A lone histidine sits in a loop at the edge of this site, next to a threonine, an isoleucine and a stretch of β-strands. It can offer a binder both a flat ring to lean on and a hydrogen-bonding partner. The site belongs to a VOC family protein from Bacillaceae, and the starting design was a helical minibinder of 92 residues.

Target: MKKELGGLEDITGVTCIYILVKDVYESVKWYQKNLGCEPTIHNPVSPGMQRSILRFPDHNGDILGPGLRQTTPAIFLVTDKTREERVDHAVKSNNLHPLVCFITPRIQEMYNRFIENGVEIVDEISEDRSVGDAFKFYDLDRNLLEIWQP

Starting binder: MSLEDFLFDIYERFLQGRLRAADLDELEARLEAARDSEEAADAVLDLLVDFYKLSEDSIEAEFVFDEIARIAKRVFGLSAEEIHEEVERRAQ

Structure prediction before any mutation:
Amino acid sequence: MKKELGGLEDITGVTCIYILVKDVYESVKWYQKNLGCEPTIHNPVSPGMQRSILRFPDHNGDILGPGLRQTTPAIFLVTDKTREERVDHAVKSNNLHPLVCFITPRIQEMYNRFIENGVEIVDEISEDRSVGDAFKFYDLDRNLLEIWQP
Amino acid sequence: MSLEDFLFDIYERFLQGRLRAADLDELEARLEAARDSEEAADAVLDLLVDFYKLSEDSIEAEFVFDEIARIAKRVFGLSAEEIHEEVERRAQ
């Protein structure tokens, strides 16, 4: 193997994606309600928690930890330790790029759920037969996220 | 290799960055063979305490804790609440 070049076997997965929030407990409940997920057993949901790792099932419906089994990356919710400093890290520019693109087999049902639950949706579902349907939305801390049905 | 030696080996492999998913598959197989053993259930709870303590400074340890906890649920019928309460008690 050439030592100066990375190989396809060098990275074996993505463990988690960090998302900063003001209140992890409230965000866990929001993510569970709107996206469906399972917090780790290690850190049960309780008021005042400072972090939570949210697990999502793979396309077979199996929840396997992102650690050693690396099937679906987890979301790692962490308290924004800079919240005393007024920094709006939500991007409100014309060039909005989501932090995470979630995959769903039921995007219309999720869109309707988000409307019913009052989730802040950016645009209507964009439909594209070649790449799939998608829409963007904000979480409680205005982190920009995307849902995609391939 | 005895169950106790294997459990210690899991812990050591993690510390050395050598723990693999196949190691957890073997762990489950060994615990299944001992599913009626209170000593095996007790030993895996002690291993969970080790990873609980490591998870204070290691996201990877929290993932391993969760994987081993799920094995304990499948093999010994322990609930997530039972595991968390007992691990927390032992970690004191």
């Amino acid at each position: 193997m050439k030592k100066e070049l990375g190989g396809l076997e060098d990275i074996t997965g993505v463990t988690c994606i960090y998302i900063l929030v003001k209140d992890v407990y409230e965000s866990v409940k929001w993510y569970q309600k709107n996206l469906g997920c399972e917090p780790t057993i290690h850190n049960p949901v309780s008021p005042g928690m400072q972090r939570s790792i949210l697990r999502f099932p793979d396309h077979n419906g199996d929840i396997l930890g992102p650690g050693l089994r690396q099937t679906t990356p987890a979301i790692f919710l962490v308290t924004d330790k800079t919240r005393e400093e007024r920094v709006d890290h939500a991007v409100k520019s014309n060039n909005l790029h989501p932090l995470v693109c979630f995959i769903t087999p039921r995007i219309q049902e999720m869109y309707n759920r988000f409307i019913e639950n009052g989730v802040e949706i950016v645009d209507e579902i964009s439909e594209d037969r070649s790449v799939g349907d998608a829409f963007k939305f904000y979480d409680l801390d205005r982190n920009l996220l995307e849902i995609w049905q391939p | 290799m005895s169950l106790e030696d294997f459990l210690f080996d899991i812990y050591e492999r993690f510390l050395q960055g050598r723990l693999r998913a196949a190691d957890l598959d073997e762990l489950e197989a060994r615990l299944e063979a001992a599913r009626d053993s209170e000593e095996a259930a007790d030993a895996v709870l002690d291993l969970l305490v080790d990873f609980y303590k490591l998870s204070e400074d290691s996201i990877e340890a929290e993932f391993v804790f969760d994987e081993i906890a799920r094995i304990a649920k499948r093999v010994f019928g322990l609930s997530a609440e039972e595991i968390h309460e007992e691990v927390e008690r032992r970690a004191q």

All structures and binding changes here came from a computational model judging predicted interfaces, and none was measured. Each mutant was compared with the parent, meaning the best design up to that point. The model could not confidently place the starting binder on the target.

## Leucine at 63

With binder phenylalanine 63 changed to leucine, predicted binding stayed about the same. This helix 4 position lost its aromatic ring but remained hydrophobic. Neither version docked convincingly, so there were no reliable contacts to compare, and the parent stayed.

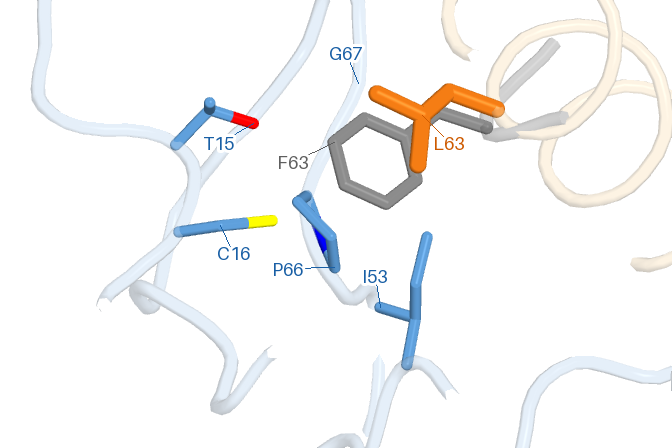
Binder phenylalanine 63 to leucine near target Thr15, Cys16 and Ile53, with the old side chain gray, the new one orange and target residues blue. Only one of the repeated predictions is pictured each time, with dashes for its possible hydrogen bonds; the description keeps to bonds found in a majority of the models.

## Serine at 21

Introducing alanine 21 to serine left predicted binding essentially intact. The mutation added a small hydroxyl group to binder helix 2, but the complex remained uncertain and Ala21 was retained.

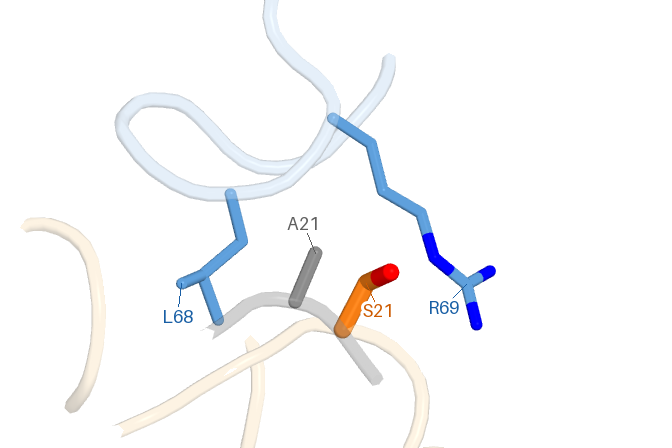
Alanine 21 to serine, with target Leu68 and Arg69.

## Lysine at 67

For predicted binding, glutamate 67 to lysine was detrimental. It reversed a charge on binder helix 4. The site holds several arginines, so repulsion was a plausible cause, though neither design gave a trustworthy complex in which to check.

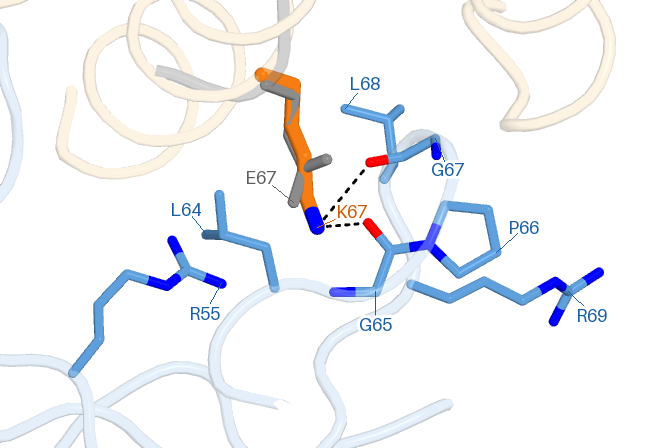
Glutamate 67 to lysine, with target Arg55, Leu64 and Arg69.

## Leucine at 59, tyrosine at 66

Benchmarked against the parent, the mutant combining isoleucine 59 to leucine and aspartate 66 to tyrosine ranked lower for predicted binding. Helix 4 had one hydrophobic side chain reshaped and an acid replaced by a bulky ring. The binder still had no settled position, and the two effects could not be separated.

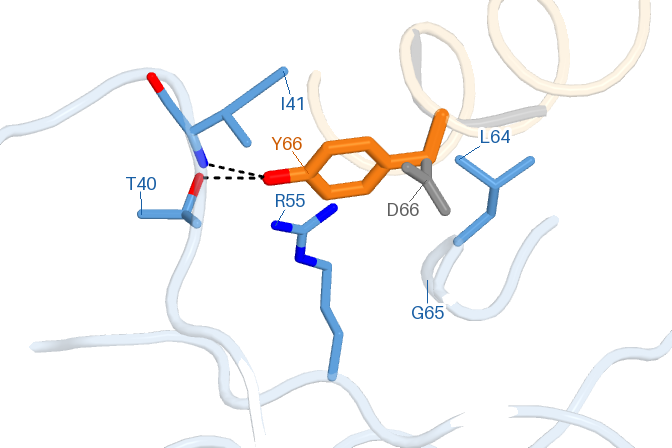
Aspartate 66 to tyrosine, with target Thr40, Ile41 and Arg55 and the old binder laid onto the new pose.

## Methionine at 21, leucine at 65

The binder was altered by alanine 21 to methionine and phenylalanine 65 to leucine, and its modelled grip stayed much as it was. A longer hydrophobic group on helix 2 and a smaller one on helix 4 left the docking unresolved. Neither was kept.

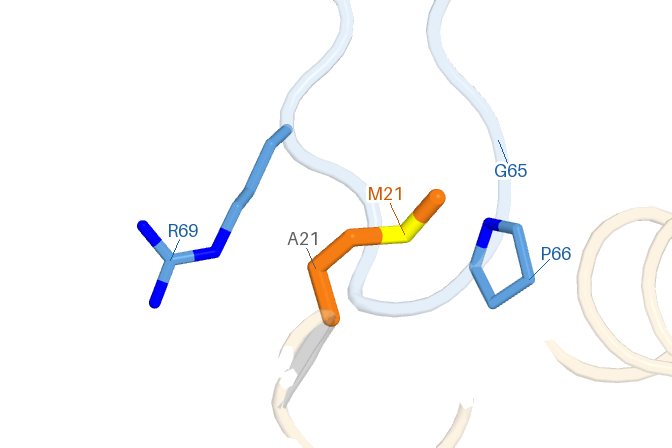
Alanine 21 to methionine, with target Gly65, Pro66 and Arg69 and the old binder laid onto the new pose.

## Glutamine at 63, phenylalanine at 80

With phenylalanine 63 to glutamine and alanine 80 to phenylalanine, predicted binding deteriorated. The pair removed a ring from binder helix 4 and added one to helix 5. Lost hydrophobic surface or crowding could have been responsible, but no dependable contacts were available to decide.

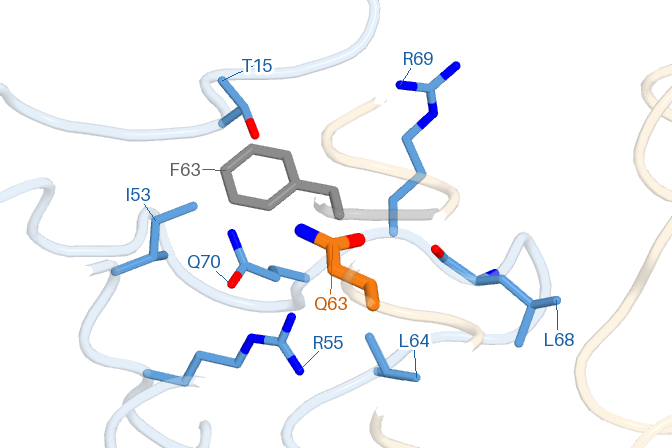
Phenylalanine 63 to glutamine, with target Thr15, Ile53 and Arg55.

## Methionine at 24, alanine at 66

Introducing leucine 24 to methionine together with aspartate 66 to alanine lowered predicted binding. The helix 2 mutation was conservative, while the helix 4 mutation deleted a negative charge. Both mutants lacking binder Asp66 had now fallen behind, although each carried a second mutation and neither had a clear binding mode.

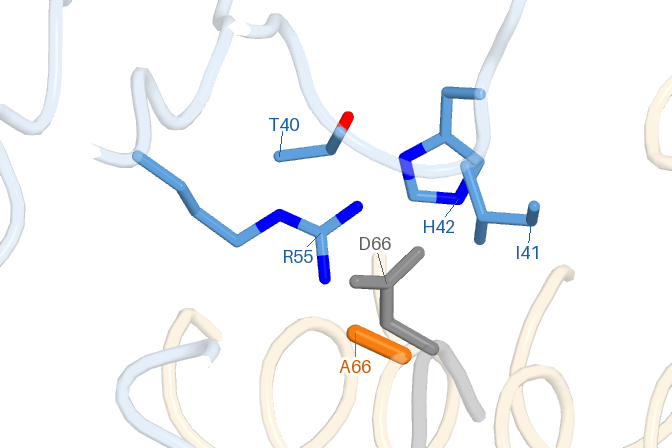
Aspartate 66 to alanine, with target Thr40, Ile41, His42 and Arg55.

## Asparagine at 55, lysine at 69

For predicted binding, the pairing of serine 55 to asparagine and alanine 69 to lysine was unfavorable. It enlarged a polar residue on binder helix 3 and added a positive charge to helix 4. With the placement still uncertain, contacts offered no explanation.

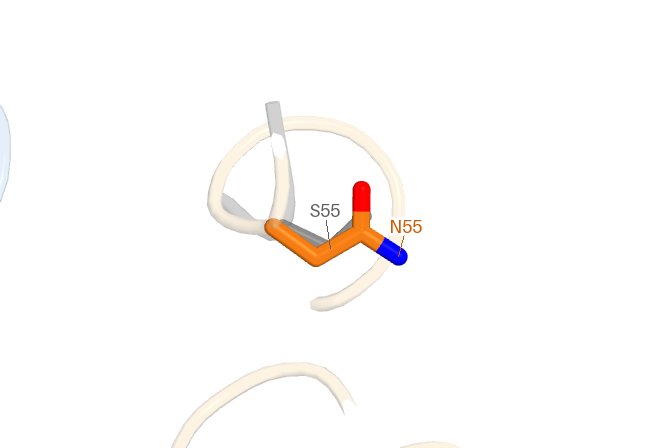
Serine 55 to asparagine, with the old binder laid onto the new pose and no target residue close enough to draw.

## Methionine at 63

Against the parent, the phenylalanine 63 to methionine mutant ranked about equally for predicted binding. Like leucine, methionine kept the position hydrophobic without producing a credible complex. A tie between two poorly placed binders said little about what the position needed.

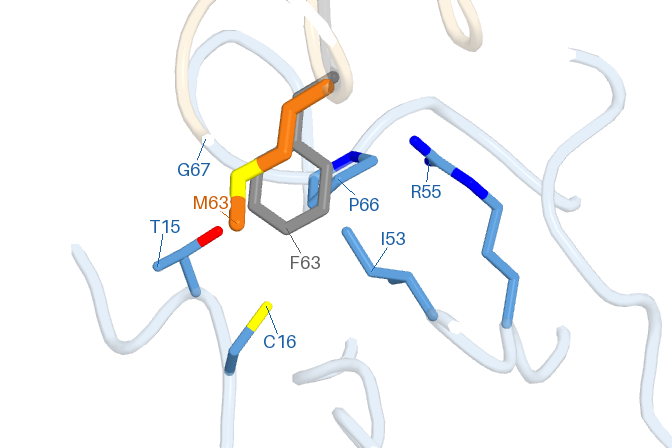
Phenylalanine 63 to methionine, with target Thr15, Cys16, Ile53 and Arg55.

## Lysines at 62 and 65

The binder took on glutamate 62 to lysine and phenylalanine 65 to lysine, and its modelled grip loosened. Helix 4 became considerably more positive and lost a ring. That seemed a poor match for a site rich in arginines and hydrophobic residues, but the docking was too doubtful to confirm it. The starting design remained the parent.

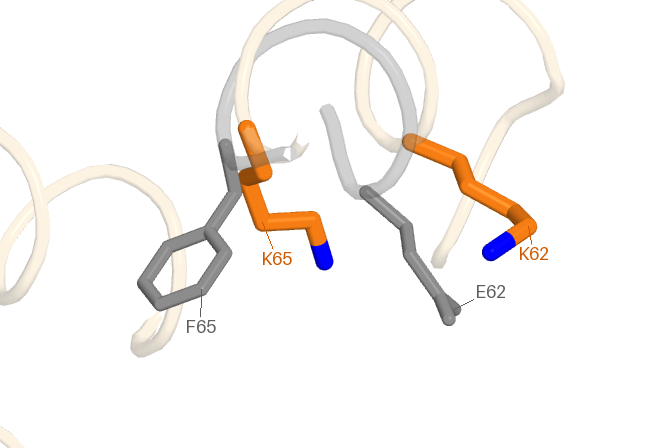
Glutamate 62 to lysine and phenylalanine 65 to lysine, with the old binder laid onto the new pose and no target residue near enough to show.

## Threonine at 62

With glutamate 62 changed to threonine, predicted binding improved greatly. For the first time the model placed the binder with confidence. Where Glu62 had had no definable partners, Thr62 on helix 4 rested against target Thr40 and His42.

Threonine is short, branched and uncharged, and in this version of the binder it may have fitted against the loop more readily than a long acid did. Because the whole interface appeared at once, the gain probably reached beyond that local packing. This mutant became the parent.

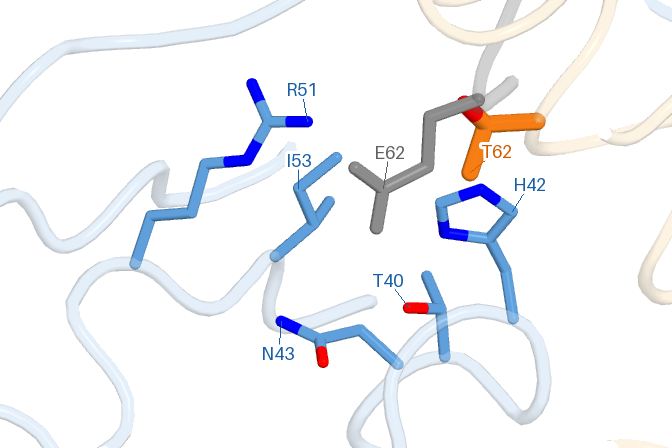
Glutamate 62 to threonine, with target Thr40, His42, Arg51 and Ile53.

## Methionine at 63, alongside Thr62

Introducing phenylalanine 63 to methionine into the new parent lowered predicted binding. Binder Phe63 had lain against target Ile53, Arg55 and Gln70. Met63 kept Arg55 and Gln70 but no longer reached Ile53, on a strand.

The broad, rigid ring apparently covered this hydrophobic spot better than a flexible chain could. The same mutation had been neutral earlier, presumably because there was no settled interface to damage. Phe63 stayed.

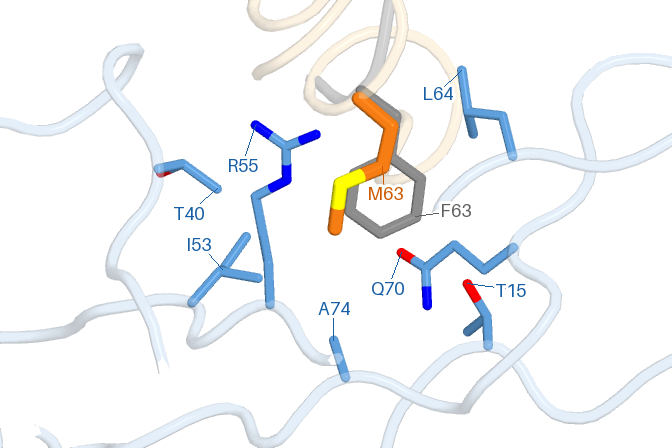
Phenylalanine 63 to methionine, with target Ile53, Arg55 and Gln70.

## Aspartate at 21, tyrosine at 84

For predicted binding, alanine 21 to aspartate combined with histidine 84 to tyrosine was severely detrimental. In the parent, Ala21 on helix 2 had made a backbone-to-backbone hydrogen bond with target Pro66, and His84 on helix 5 had leaned on target Pro44. The mutant could no longer be placed reliably.

A charge beside the first proline or a larger ring beside the second might have upset the fit. Neither mutation was tested alone, and both were dropped.

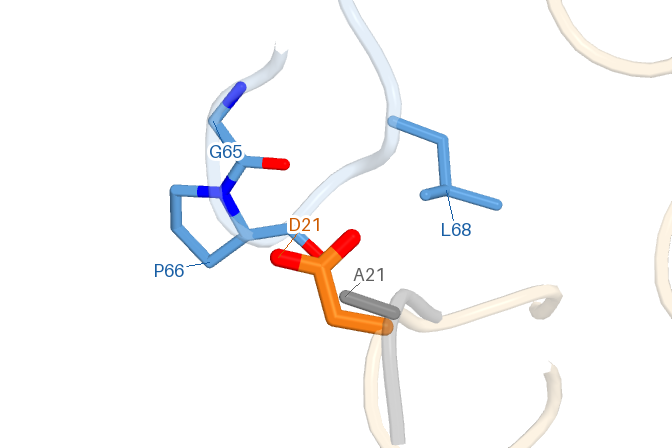
Alanine 21 to aspartate, with target Gly65, Pro66 and Leu68 and the mutant laid onto the earlier design's pose.

## Glutamine at 67

Benchmarked against the parent, the glutamate 67 to glutamine mutant ranked far lower for predicted binding. Binder Glu67 had formed a salt bridge with target Arg55 and nestled against target Leu64. With Gln67, confidence in the whole complex disappeared.

Glutamine has nearly the same size and shape as glutamate but no charge, which made this an informative comparison. Taken with the earlier lysine mutant, it suggested that position 67 needed to be negative. Glu67 was retained.

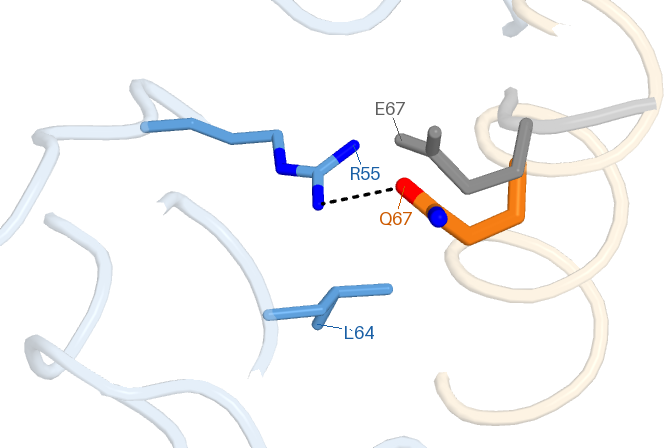
Glutamate 67 to glutamine, with target Arg55 and Leu64.

## Glycine at 55, histidine at 70

The binder was altered by serine 55 to glycine and arginine 70 to histidine, and its modelled grip tightened. Ser55 on helix 3 had hydrogen-bonded to and rested on target His42, whereas Gly55 only grazed His42 and Arg51.

On helix 4, Arg70 had paired with target Glu38 and lain against Ile41, but it had also held its positive charge close to target Arg55. His70 gave up that salt bridge. It instead hydrogen-bonded to target Arg55 and the backbone of Ile63, and packed against Leu64. Relief of charge repulsion was a reasonable explanation, though the glycine may have contributed too.

The binder also shifted. Its Ala21 and Leu24 met target Arg69, and its Asp25 formed a salt bridge there. Binder Ala21 lost the backbone bond to target Pro66, and binder Ile59 left target Thr15 and Cys16. Both mutations passed into the new parent.

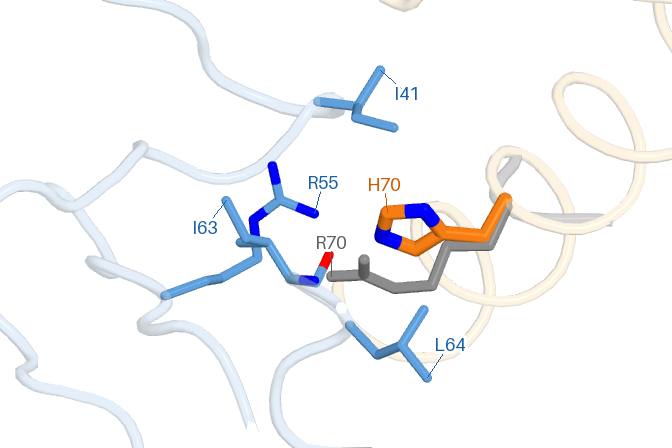
Arginine 70 to histidine, with target Ile41, Arg55, Ile63 and Leu64 and the old binder laid onto the new pose.

## Glutamate at 62, aspartate at 67

With threonine 62 returned to glutamate and glutamate 67 shortened to aspartate, predicted binding improved. Binder Glu62 kept the packing that Thr62 had made on target Thr40 and His42. It added a hydrogen bond to Thr40, contact with Ile53 and a salt bridge with Arg51.

In the shifted parent, binder Glu67 had lain along target Gly67, Leu68 and Arg69, hydrogen-bonding to the backbone of the latter two and pairing with the charge of Arg69. Asp67 traded all this for a salt bridge with target Arg55. Elsewhere, binder Phe63 gained target Arg55 and Ala74, and Ala21 settled on Pro66. Binder Leu24 left target Leu68 and Arg69, and Glu28 lost its salt bridge with Arg69.

Each acid now had a target arginine, which probably helped, though neither mutation could be credited alone. Glutamate at 62 had been present in the poorly placed starting design, so its value seemed to depend on the surrounding residues. Both mutations were kept.

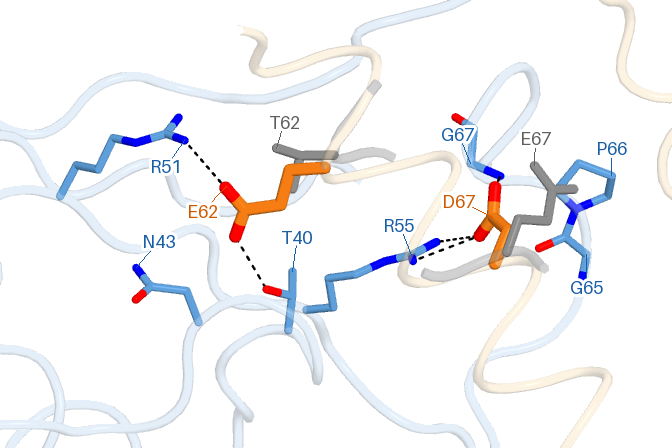
Threonine 62 to glutamate and glutamate 67 to aspartate, with target Thr40, Arg51 and Arg55.

## What the target wanted

That last mutant was the best overall, with a confidently modelled interface and far better predicted binding than the start. It differed from the start only by serine 55 to glycine, glutamate 67 to aspartate and arginine 70 to histidine.

Final binder: MSLEDFLFDIYERFLQGRLRAADLDELEARLEAARDSEEAADAVLDLLVDFYKLGEDSIEAEFVFDDIAHIAKRVFGLSAEEIHEEVERRAQ

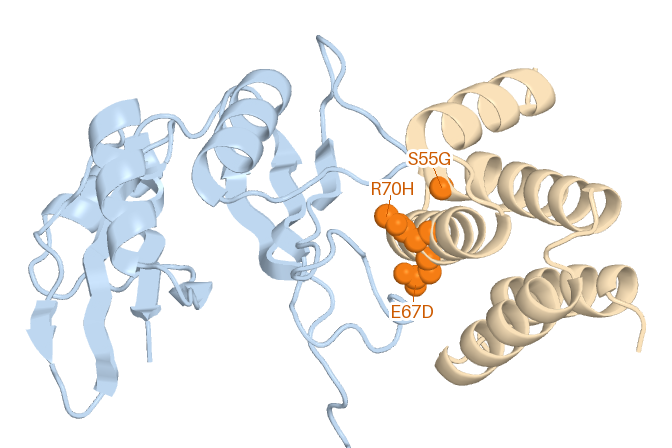
The whole final complex, with the target pale blue, the binder pale orange and side chains that differ from the start as orange spheres.

The predictions favored an interface carried by binder helix 4, with acids facing the target's arginines. Binder Glu62 paired with Arg51, and Asp66 and Asp67 with Arg55, while Asp25 on helix 2 reached Arg69. The evidence for a negative charge was strongest at 67. Position 62 could also take threonine, depending on context.

They also favored hydrophobic cover for the strands, from an aromatic ring at binder position 63 over target Ile53 and Ala74, and from binder Ile59 over Ile53 and Phe76. Target Ile41 was surrounded by binder Phe65, Ala69, His70, Lys73, Ala80 and Ile83, and target His42 met binder Tyr52, Glu62 and Phe65. Glycine at 55, whose backbone hydrogen-bonded to target Arg51, was favored in combination with histidine at 70. At the edges, binder Ala21 and Leu24 rested on target Pro66, and His84 on Pro44, though many of these supporting contacts were never tested singly.

The predictions argued against neutralizing or reversing the charge at 67, replacing the ring at 63 with methionine once the binder was docked, and combining aspartate at 21 with tyrosine at 84. More tentatively, they discouraged extra positive charge on the face of helix 4 that met the target's arginines.